The target is a DUF6415 family natural product biosynthesis protein from Streptomyces.

Target sequence: MSATQREVDAQLDVAAMRQDAAVLLDEGAPLIRYEDLQAAEHRYRVNLAWLLREVDVAIAGRPEDDVQAKVALAGMSEALRRLEEIEAVGLAGEVRRVRRLARSVLSLCDHHGTLTGLRMCTVCDKPITADQDSAPYDMFCTSSGGPTSDTHARCMPPAPGLTYGTVPRC

Starting minibinder sequence: PPRPGESRASHYLRRIAFRKARRVARRMAAEGFEPPEELLAALPTANAAESIVIFVLILTAYLEARRRARQ

In silico complex, binder last:
């Protein structure tokens, strides 16, 4: 399986984990049975273990002073603390505890997305993996710093007449 | 102490996961449950990712044991 497919598969897994946690956090969710709460807790513990691993890998590729990495690390510390919380005596307390785990799943999913920056090429509609060259492409050729789209370097249109450093392509 | 090639973040997480995993195992033993000795034996050489997984596995075993004991 290519590195591109692994990154797409990882992003799909994160989306599924986010959706699973969101179900328990939905304000309109029906009352949950204790057995279903236990099953959700088990899934969140497994998902948190995977998310912690993935976010750790993503942080390792960042500069030591990176703000987003520092914020993610704080969220990972909180998730580890929540994983150690003692079971509550009653169902209502257990629902609150497991909902805290669900919130950590969502938080780590957000950090993973922020840190990996999985981007889609506007030309080929395939992911731009971290090991691929990419460039912002300003379809409107503005210099104002307006919105840009990400494109594989290999998917950029040929730059006819563009030579090293002399004529910017717009 | 950090290991070769280990980031500061990974070092921090490895130490936290290590301490938490051993704490849960001690709670297991104090409550009369059998801690998973194979997982505990793997901790001293585990990297950050492995330590996190080991911690979650030990914690899962503890919580399952407690739930069975309450039934």
């Amino acid at each position: 399986m290519s590195a591109t497919q692994r990154e797409v598969d990882a992003q799909l897994d994160v989306a599924a984990m986010r959706q699973d946690a969101a179900v328990l956090l939905d304000e309109g969710a029906p009352l949950i049975r204790y057995e279903d709460l236990q099953a959700a807790e088990h899934r969140y513990r497994v998902n948190l273990a995977w998310l912690l691993r993935e976010v750790d890998v993503a942080i390792a590729g960042r500069p030591e002073d990176d703000v987003q990495a520092k914020v993610a690390l704080a969220g990972m510390s909180e998730a580890l603390r929540r994983l150690e919380e003692i079971e509550a005596v009653g169902l209502a307390g257990e629902v609150r505890r497991v909902r805290r785990l669900a919130r950590s799943v969502l938080s780590l999913c957000d950090h993973h997305g922020t840190l990996t920056g999985l981007r889609m090429c506007t030309v080929c509609d395939k992911p731009i993996t971290a090991d691929q060259d990419s460039a912002p492409y300003d379809m409107f050729c503005t210099s104002s710093g307006g919105p840009t789209s990400d494109t594989h370097a290999r998917c950029m249109p040929p730059a006819p007449g563009l030579t090293y450093g002399t004529v910017p392509r717009c | 102490p950090p290991r070769p090639g280990e980031s500061r973040a990974s070092h921090y997480l490895r130490r936290i996961a290590f301490r938490k995993a051993r704490r849960v195992a001690r709670r297991m033993a104090a409550e009369g449950f059998e801690p998973p000795e194979e997982l505990l034996a793997a901790l001293p050489t585990a990297n950050a990712a492995e330590s996190i997984v080991i911690f979650v596995l030990i914690l899962t075993a503890y919580l399952e044991a407690r739930r069975r004991a309450r039934q």

Every structure and binding outcome here is computed, and none has been measured.

## Variant 1: R67S

The short version for R67S: binding is predicted to be worse than in the starting design, which serves as the reference until a variant outranks it. In the binder's third helix, Arg67 forms salt bridges with target Glu41 and Glu87, although it also lies near the like charge of target Arg97. Serine is short and neutral, and the variant cannot be placed confidently on the target. Losing the charge pairing probably costs more than relieving the repulsion gains.

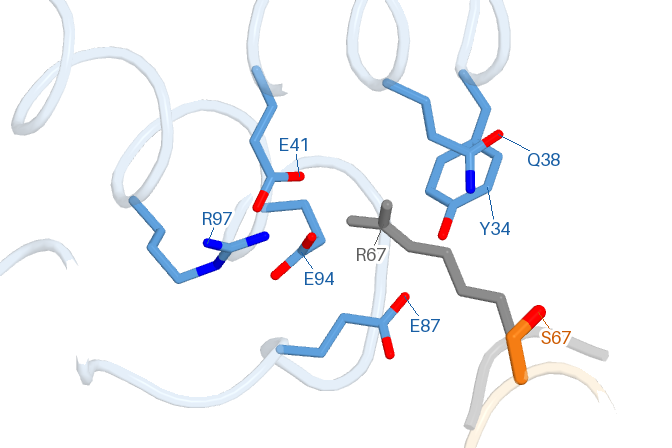
R67S, with the old side chain in gray, the new one in orange and target residues including Glu41, Glu87 and Arg97 in blue. Each close-up shows one of several predicted models, with close polar atoms joined by dashes; the text goes by what most predictions agree on, which may be fewer bonds.

## Variant 2: L59W

Introduced into the reference, L59W produces no net change in predicted binding. Binder Leu59, in the third helix, rests against target Leu83. Tryptophan is also hydrophobic but much bulkier. Its modelled arrangement is too uncertain to show how the ring fits, so the contacts do not explain the tie. The reference keeps leucine.

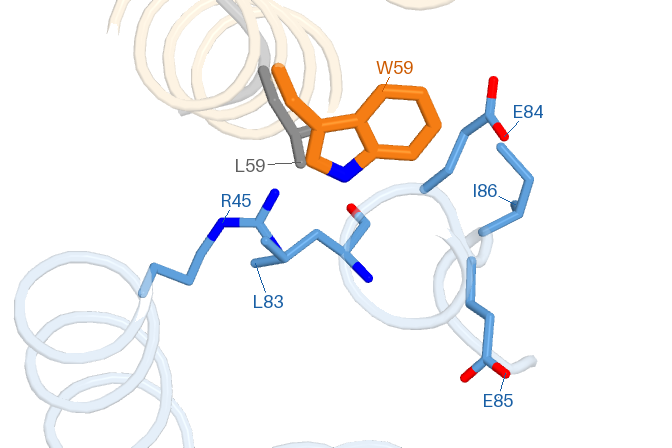
L59W beside target Arg45 and the stretch from Leu83 to Ile86.

## Variant 3: Y12F

For Y12F, predicted binding to the target is steady. Tyr12, in the binder's first helix, lies against target Leu73, and phenylalanine keeps that contact without the hydroxyl. In this background the aromatic ring appears to be enough. With no gain from the swap, tyrosine stays.

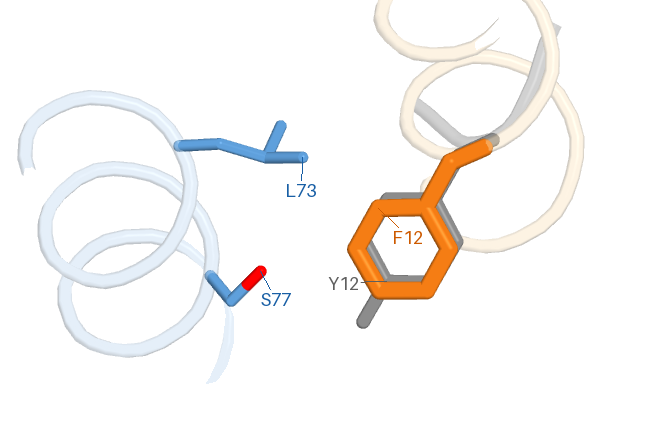
Y12F with target Leu73 and Ser77.

## Variant 4: R67F

In short, R67F is expected to weaken binding. Phenylalanine offers bulk but cannot reproduce the salt bridges from binder Arg67 to target Glu41 and Glu87, and no reliable binding geometry emerges. A small polar residue and a large nonpolar one both fall short here, which suggests that the starting design relies on the positive charge. Arginine is retained.

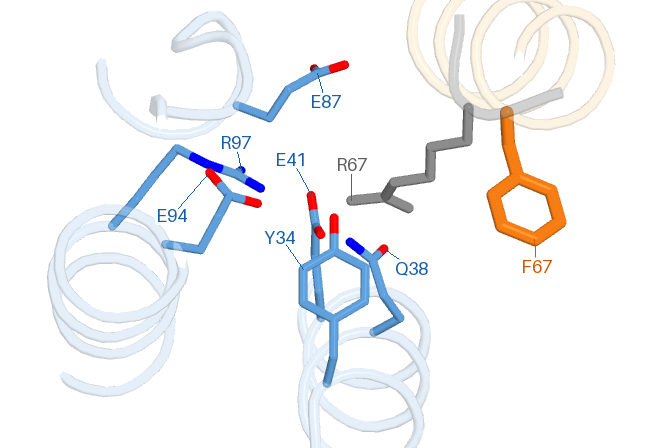
R67F among target residues including Tyr34, Glu41, Glu87 and Arg97.

## Variant 5: K20E

Made in the reference, K20E produces a loss in computed binding. Lys20, in the binder's first helix, lies along target Leu80 and Glu84 and forms a salt bridge with the latter. The swap puts an acid where it would face another acid, and the variant's placement becomes uncertain. Repulsion in place of attraction is the likely cause, and the swap is dropped.

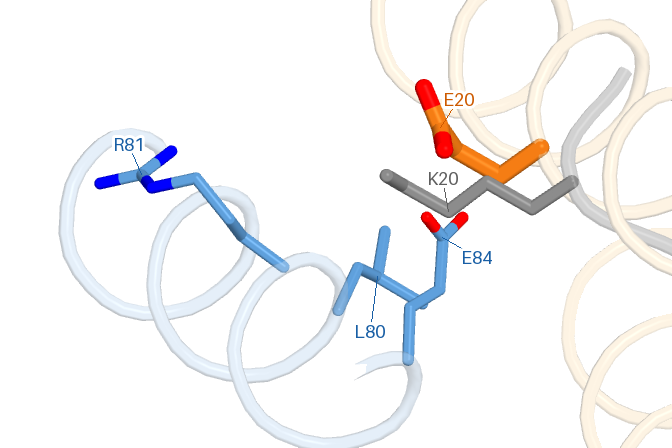
K20E near target Leu80, Arg81 and Glu84.

## Variant 6: R8M

For R8M, modelled binding holds about level. Arg8, near the start of the binder's first helix, contacts Glu64 in a target loop and pairs with its charge. Methionine only grazes that residue. The salt bridge therefore seems dispensable here, as can happen when water competes for both charges. The reference is unchanged.

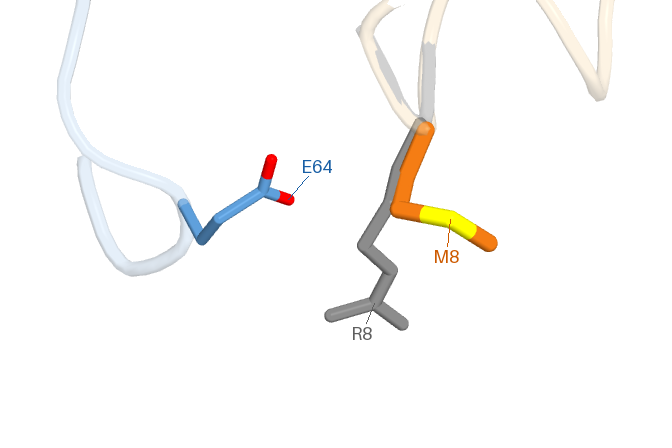
R8M next to target Glu64.

## Variant 7: I16L

The short version for I16L: much better predicted binding. Ile16, in the binder's first helix, makes only marginal contact with target Ser77 and Leu80, whereas leucine settles against both. Elsewhere, binder Arg27 gains a hydrogen bond to the backbone of target Glu84, and binder Arg66 gains a salt bridge with target Glu87.

The two side chains are the same size, but leucine branches farther from the backbone and is generally more at home in a helix. Its shape probably fits this surface better. I16L is carried forward in the new reference.

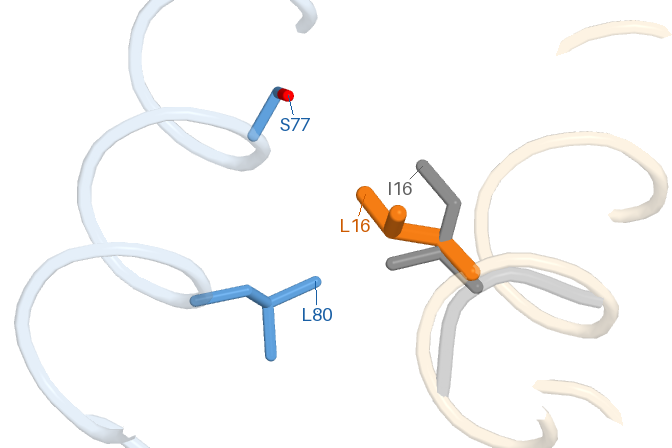
I16L with target Ser77 and Leu80.

## Variant 8: I52E

Introduced into the new reference, I52E produces a large loss in predicted binding. Ile52, in the binder's third helix, makes a hydrophobic contact with the target's Leu52. With glutamate, the complex cannot be modelled with confidence. Stripping water from a charged group to set it against a leucine is costly, which may account for the loss. Isoleucine stays.

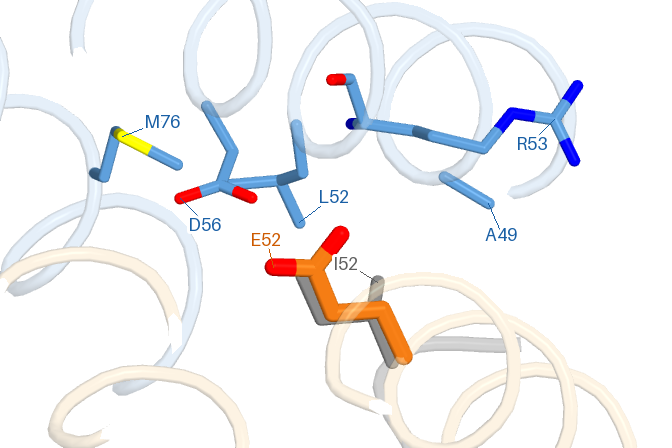
I52E among target Ala49, Leu52, Arg53, Asp56 and Met76.

## Variant 9: R23A

For R23A, computed binding is far lower. Arg23, in the binder's first helix, leans on target Glu84 and forms a salt bridge with it. Alanine has neither the reach nor the charge, and the variant has no dependable placement. Binder Lys20 and Arg27 pair with the same glutamate in the reference but apparently cannot make up for the missing arginine. The swap is not kept.

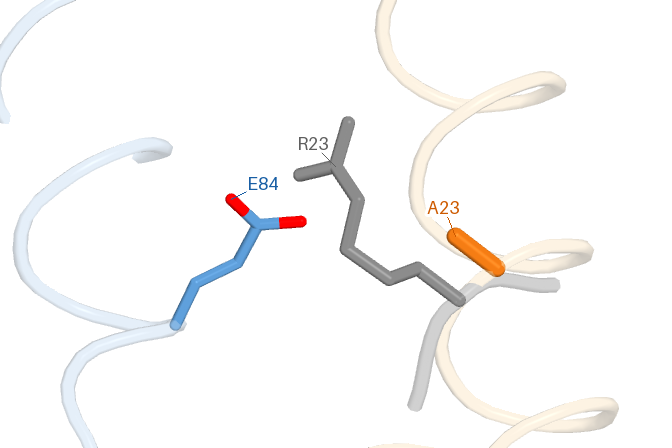
R23A opposite target Glu84.

## Variant 10: A9M

In brief, A9M is predicted to bind much worse. Ala9, in the binder's first helix, sits against target Leu73, and methionine reaches target Ile59 and Ala69 as well. However, binder Tyr12 loses the hydrogen bond it makes to target Ser77 in the reference, and binder Arg27 loses its salt bridge and backbone hydrogen bond to target Glu84. The larger side chain may wedge the helix out of position, adding local contact at the expense of the rest. Alanine is retained.

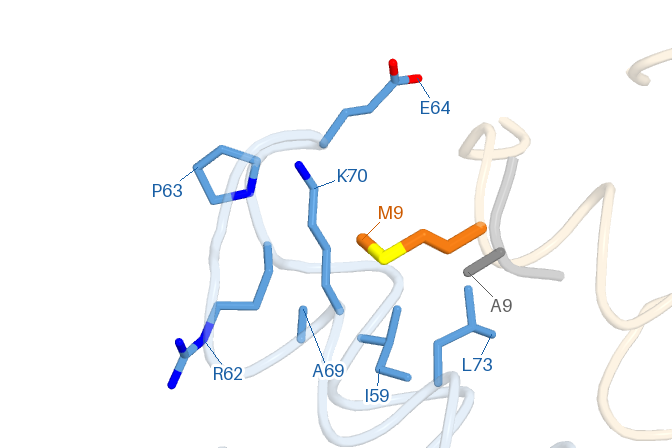
A9M among target residues including Ile59, Ala69 and Leu73.

## Variant 11: S7V

Placed in the reference, S7V produces a steep drop in modelled binding. Ser7 lies in the binder loop just before the first helix and only brushes target Ala60. The valine variant gives no trustworthy arrangement, and so faint a contact does not explain the loss. Serine often caps the start of a helix through its hydroxyl, so the cause may lie within the binder. The reference keeps serine.

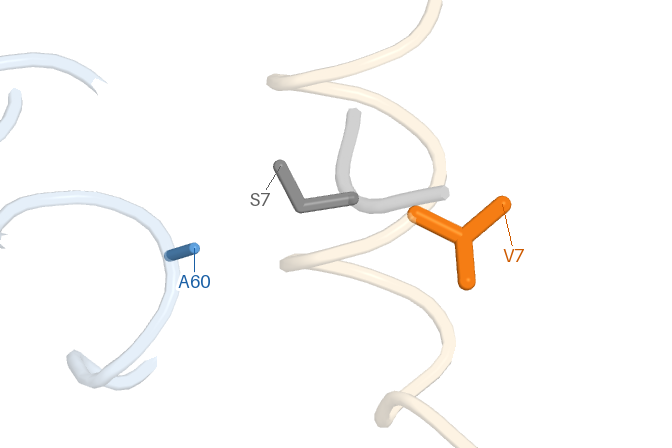
S7V near target Ala60.

## Variant 12: F55N

For F55N, predicted binding is much lower. Phe55, in the binder's third helix, covers target Leu80 and Leu83. Asparagine is smaller and polar, a poor partner for leucines, and with it the binder's position is uncertain. This patch seems to need a substantial hydrophobic side chain, and phenylalanine stays.

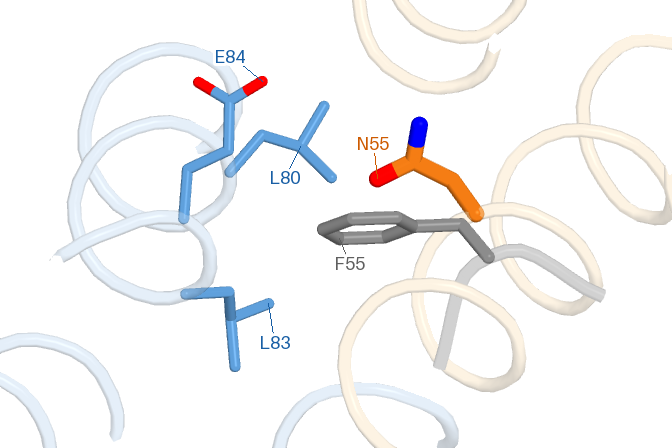
F55N with target Leu80, Leu83 and Glu84.

## Variant 13: L59W in the I16L background

The short version for L59W this time: far worse predicted binding. In the current reference, binder Leu59 contacts target Arg45 and Leu83. Tryptophan keeps both, touches target Glu84 and donates a hydrogen bond to the Leu83 backbone. Meanwhile, binder Arg8 loses its salt bridge with target Glu64, and binder Arg27 loses its salt bridge and backbone hydrogen bond to target Glu84.

Making room for the ring may disturb these distant contacts. The swap, neutral in the starting design, is rejected here, showing that an outcome can depend on the background.

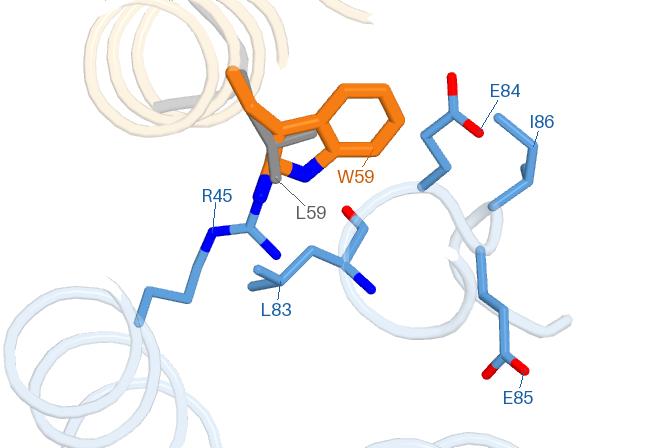
L59W in the I16L background, with target Arg45, Leu83, Glu84, Glu85 and Ile86.

## Variant 14: A49S

Introduced into the reference, A49S produces a gain in predicted binding. Ala49, in the binder's third helix, lightly touches target Arg53, and serine lightly touches target Asp56 as well. A small hydroxyl plausibly suits these charged neighbours better than a bare methyl group, though such faint contacts explain the gain only in part. The reference becomes I16L+A49S.

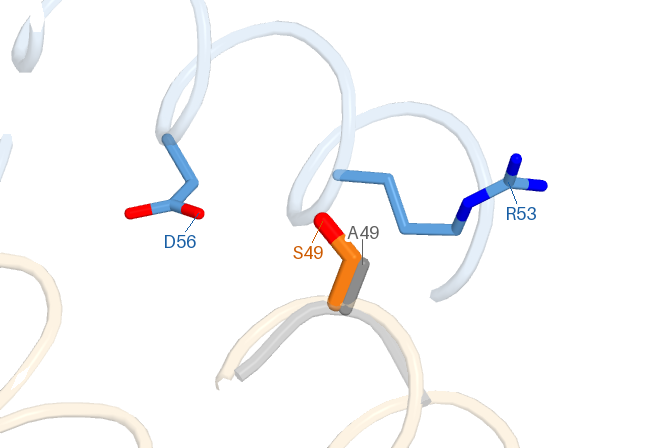
A49S beside target Arg53 and Asp56.

## Variant 15: S7M

For S7M, modelled binding is sharply lower. Binder Ser7 just reaches target Ala60, but methionine finds no consistent partner and the binder shifts on the target. Binder Ser49 and Ile52 pick up contacts with target Asp56, and binder Val53 with target Ala49. In exchange, binder Ser10 loses its hydrogen bond to target Asp56, and binder Tyr12 lets go of target Leu73 and Ser77. Both nonpolar replacements for Ser7 fare badly, consistent with a structural role for its hydroxyl. The swap is dropped.

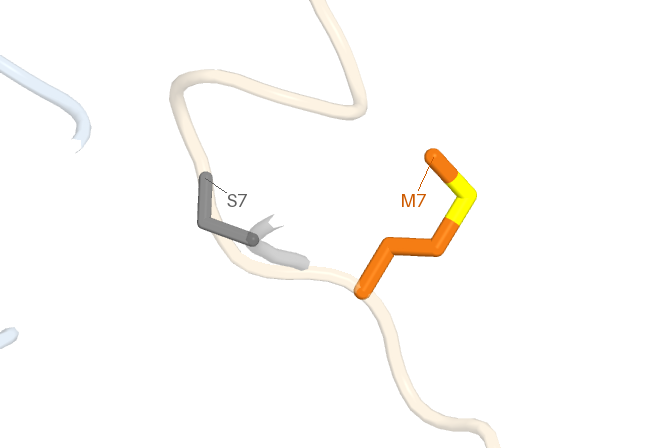
S7M, with the old binder laid onto the new pose and no target residue close enough to be drawn.

## Variant 16: L59Q

In short, L59Q is expected to improve binding. Where binder Leu59 lies against target Arg45 and Leu83, glutamine rests on target Glu84 and forms hydrogen bonds to the backbone of Glu84 and Glu85. Binder Leu63 also gains contact with target Ile86. Against that, binder Arg23 and Val53 lose their packing against target Glu84 and Arg53 respectively, and binder Arg27 loses its hydrogen bond to the Glu84 backbone.

The target helix gives way to a loop here, which can leave backbone groups free for a partner. A slim, flexible amide probably serves them without the bulk of tryptophan. L59Q joins the reference.

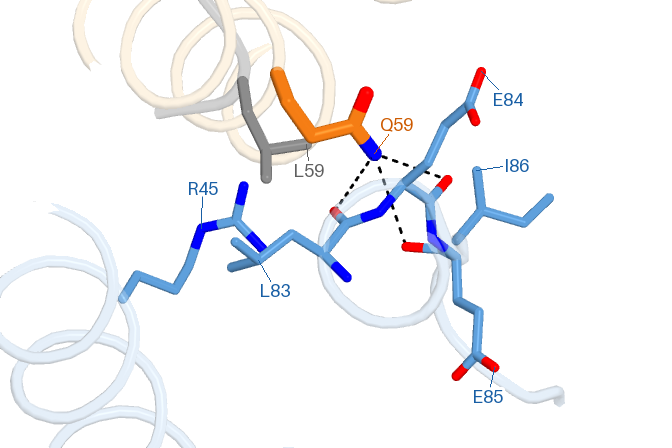
L59Q with target Arg45 and the stretch from Leu83 to Ile86.

## Variant 17: S10K

Added to the reference, S10K produces a large loss in computed binding. Ser10, in the binder's first helix, forms a hydrogen bond with target Asp56. Lysine replaces it with a salt bridge and also contacts target Ala60, so the contacts alone do not explain the loss. A long, flexible, charged side chain may simply cost more to hold in this spot than it returns. Serine stays.

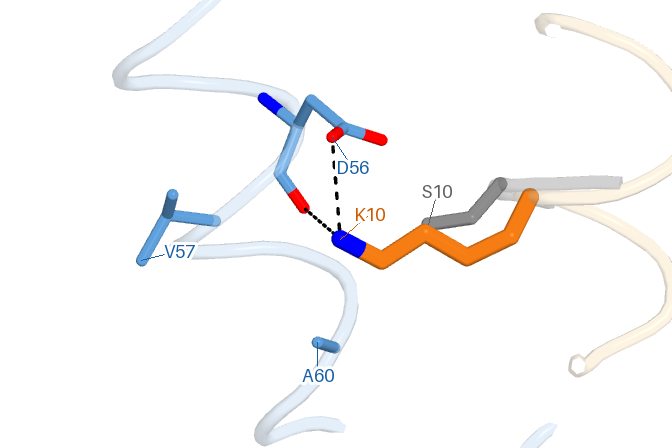
S10K beside target Asp56, Val57 and Ala60.

## The final design

The best design of the series is I16L+A49S+L59Q. It is predicted to bind far better than the start, and its interface is modelled with confidence.

Final sequence: PPRPGESRASHYLRRLAFRKARRVARRMAAEGFEPPEELLAALPTANASESIVIFVLIQTAYLEARRRARQ

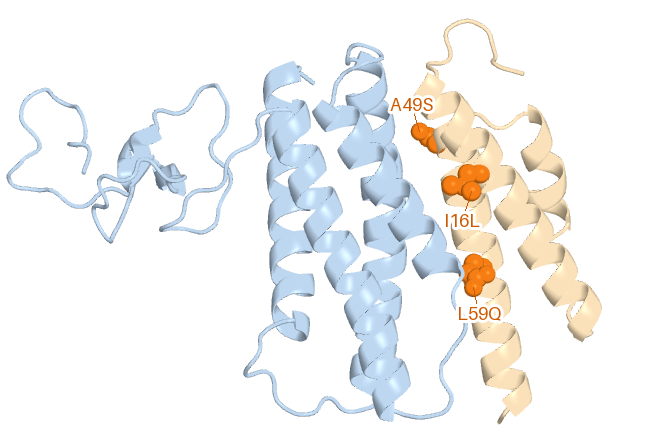
The whole final complex, with the target in pale blue, the binder in pale orange and the side chains changed by I16L+A49S+L59Q as orange spheres.

## What this target wants from a binder

The predictions favor a closely fitted hydrophobic centre. Binder Leu16 and Phe55 meet the patch around target Leu80, binder Ile52 meets target Leu52, and binder Ala9, Tyr12 and Leu13 gather around target Leu73. The preferred choices are leucine over isoleucine at 16, nonpolar side chains at 52 and 55, and a small residue at 9. Either tyrosine or phenylalanine serves at 12 in the starting design, although the final design uses the hydroxyl to reach target Ser77.

They also favor positive charge facing target Glu84 and Glu87. Binder Lys20, Arg23 and Arg27 pair with the former, and Arg66 and Arg70 with the latter. Binder Arg67 matters in the starting design, though it is not among the final contacts, while the charge at binder position 8 appears optional.

Modest polar side chains do best at the other tested binder positions: serine at 10 and 49, both hydrogen bonded to target Asp56 in the final model, glutamine at 59 to reach the target backbone, and serine in the loop at 7. The predictions argue against acids at 20 or 52, removing the charge at 23 or 67, nonpolar replacements at 7, and extra bulk at 9, 10 or 59, even where it adds local contacts.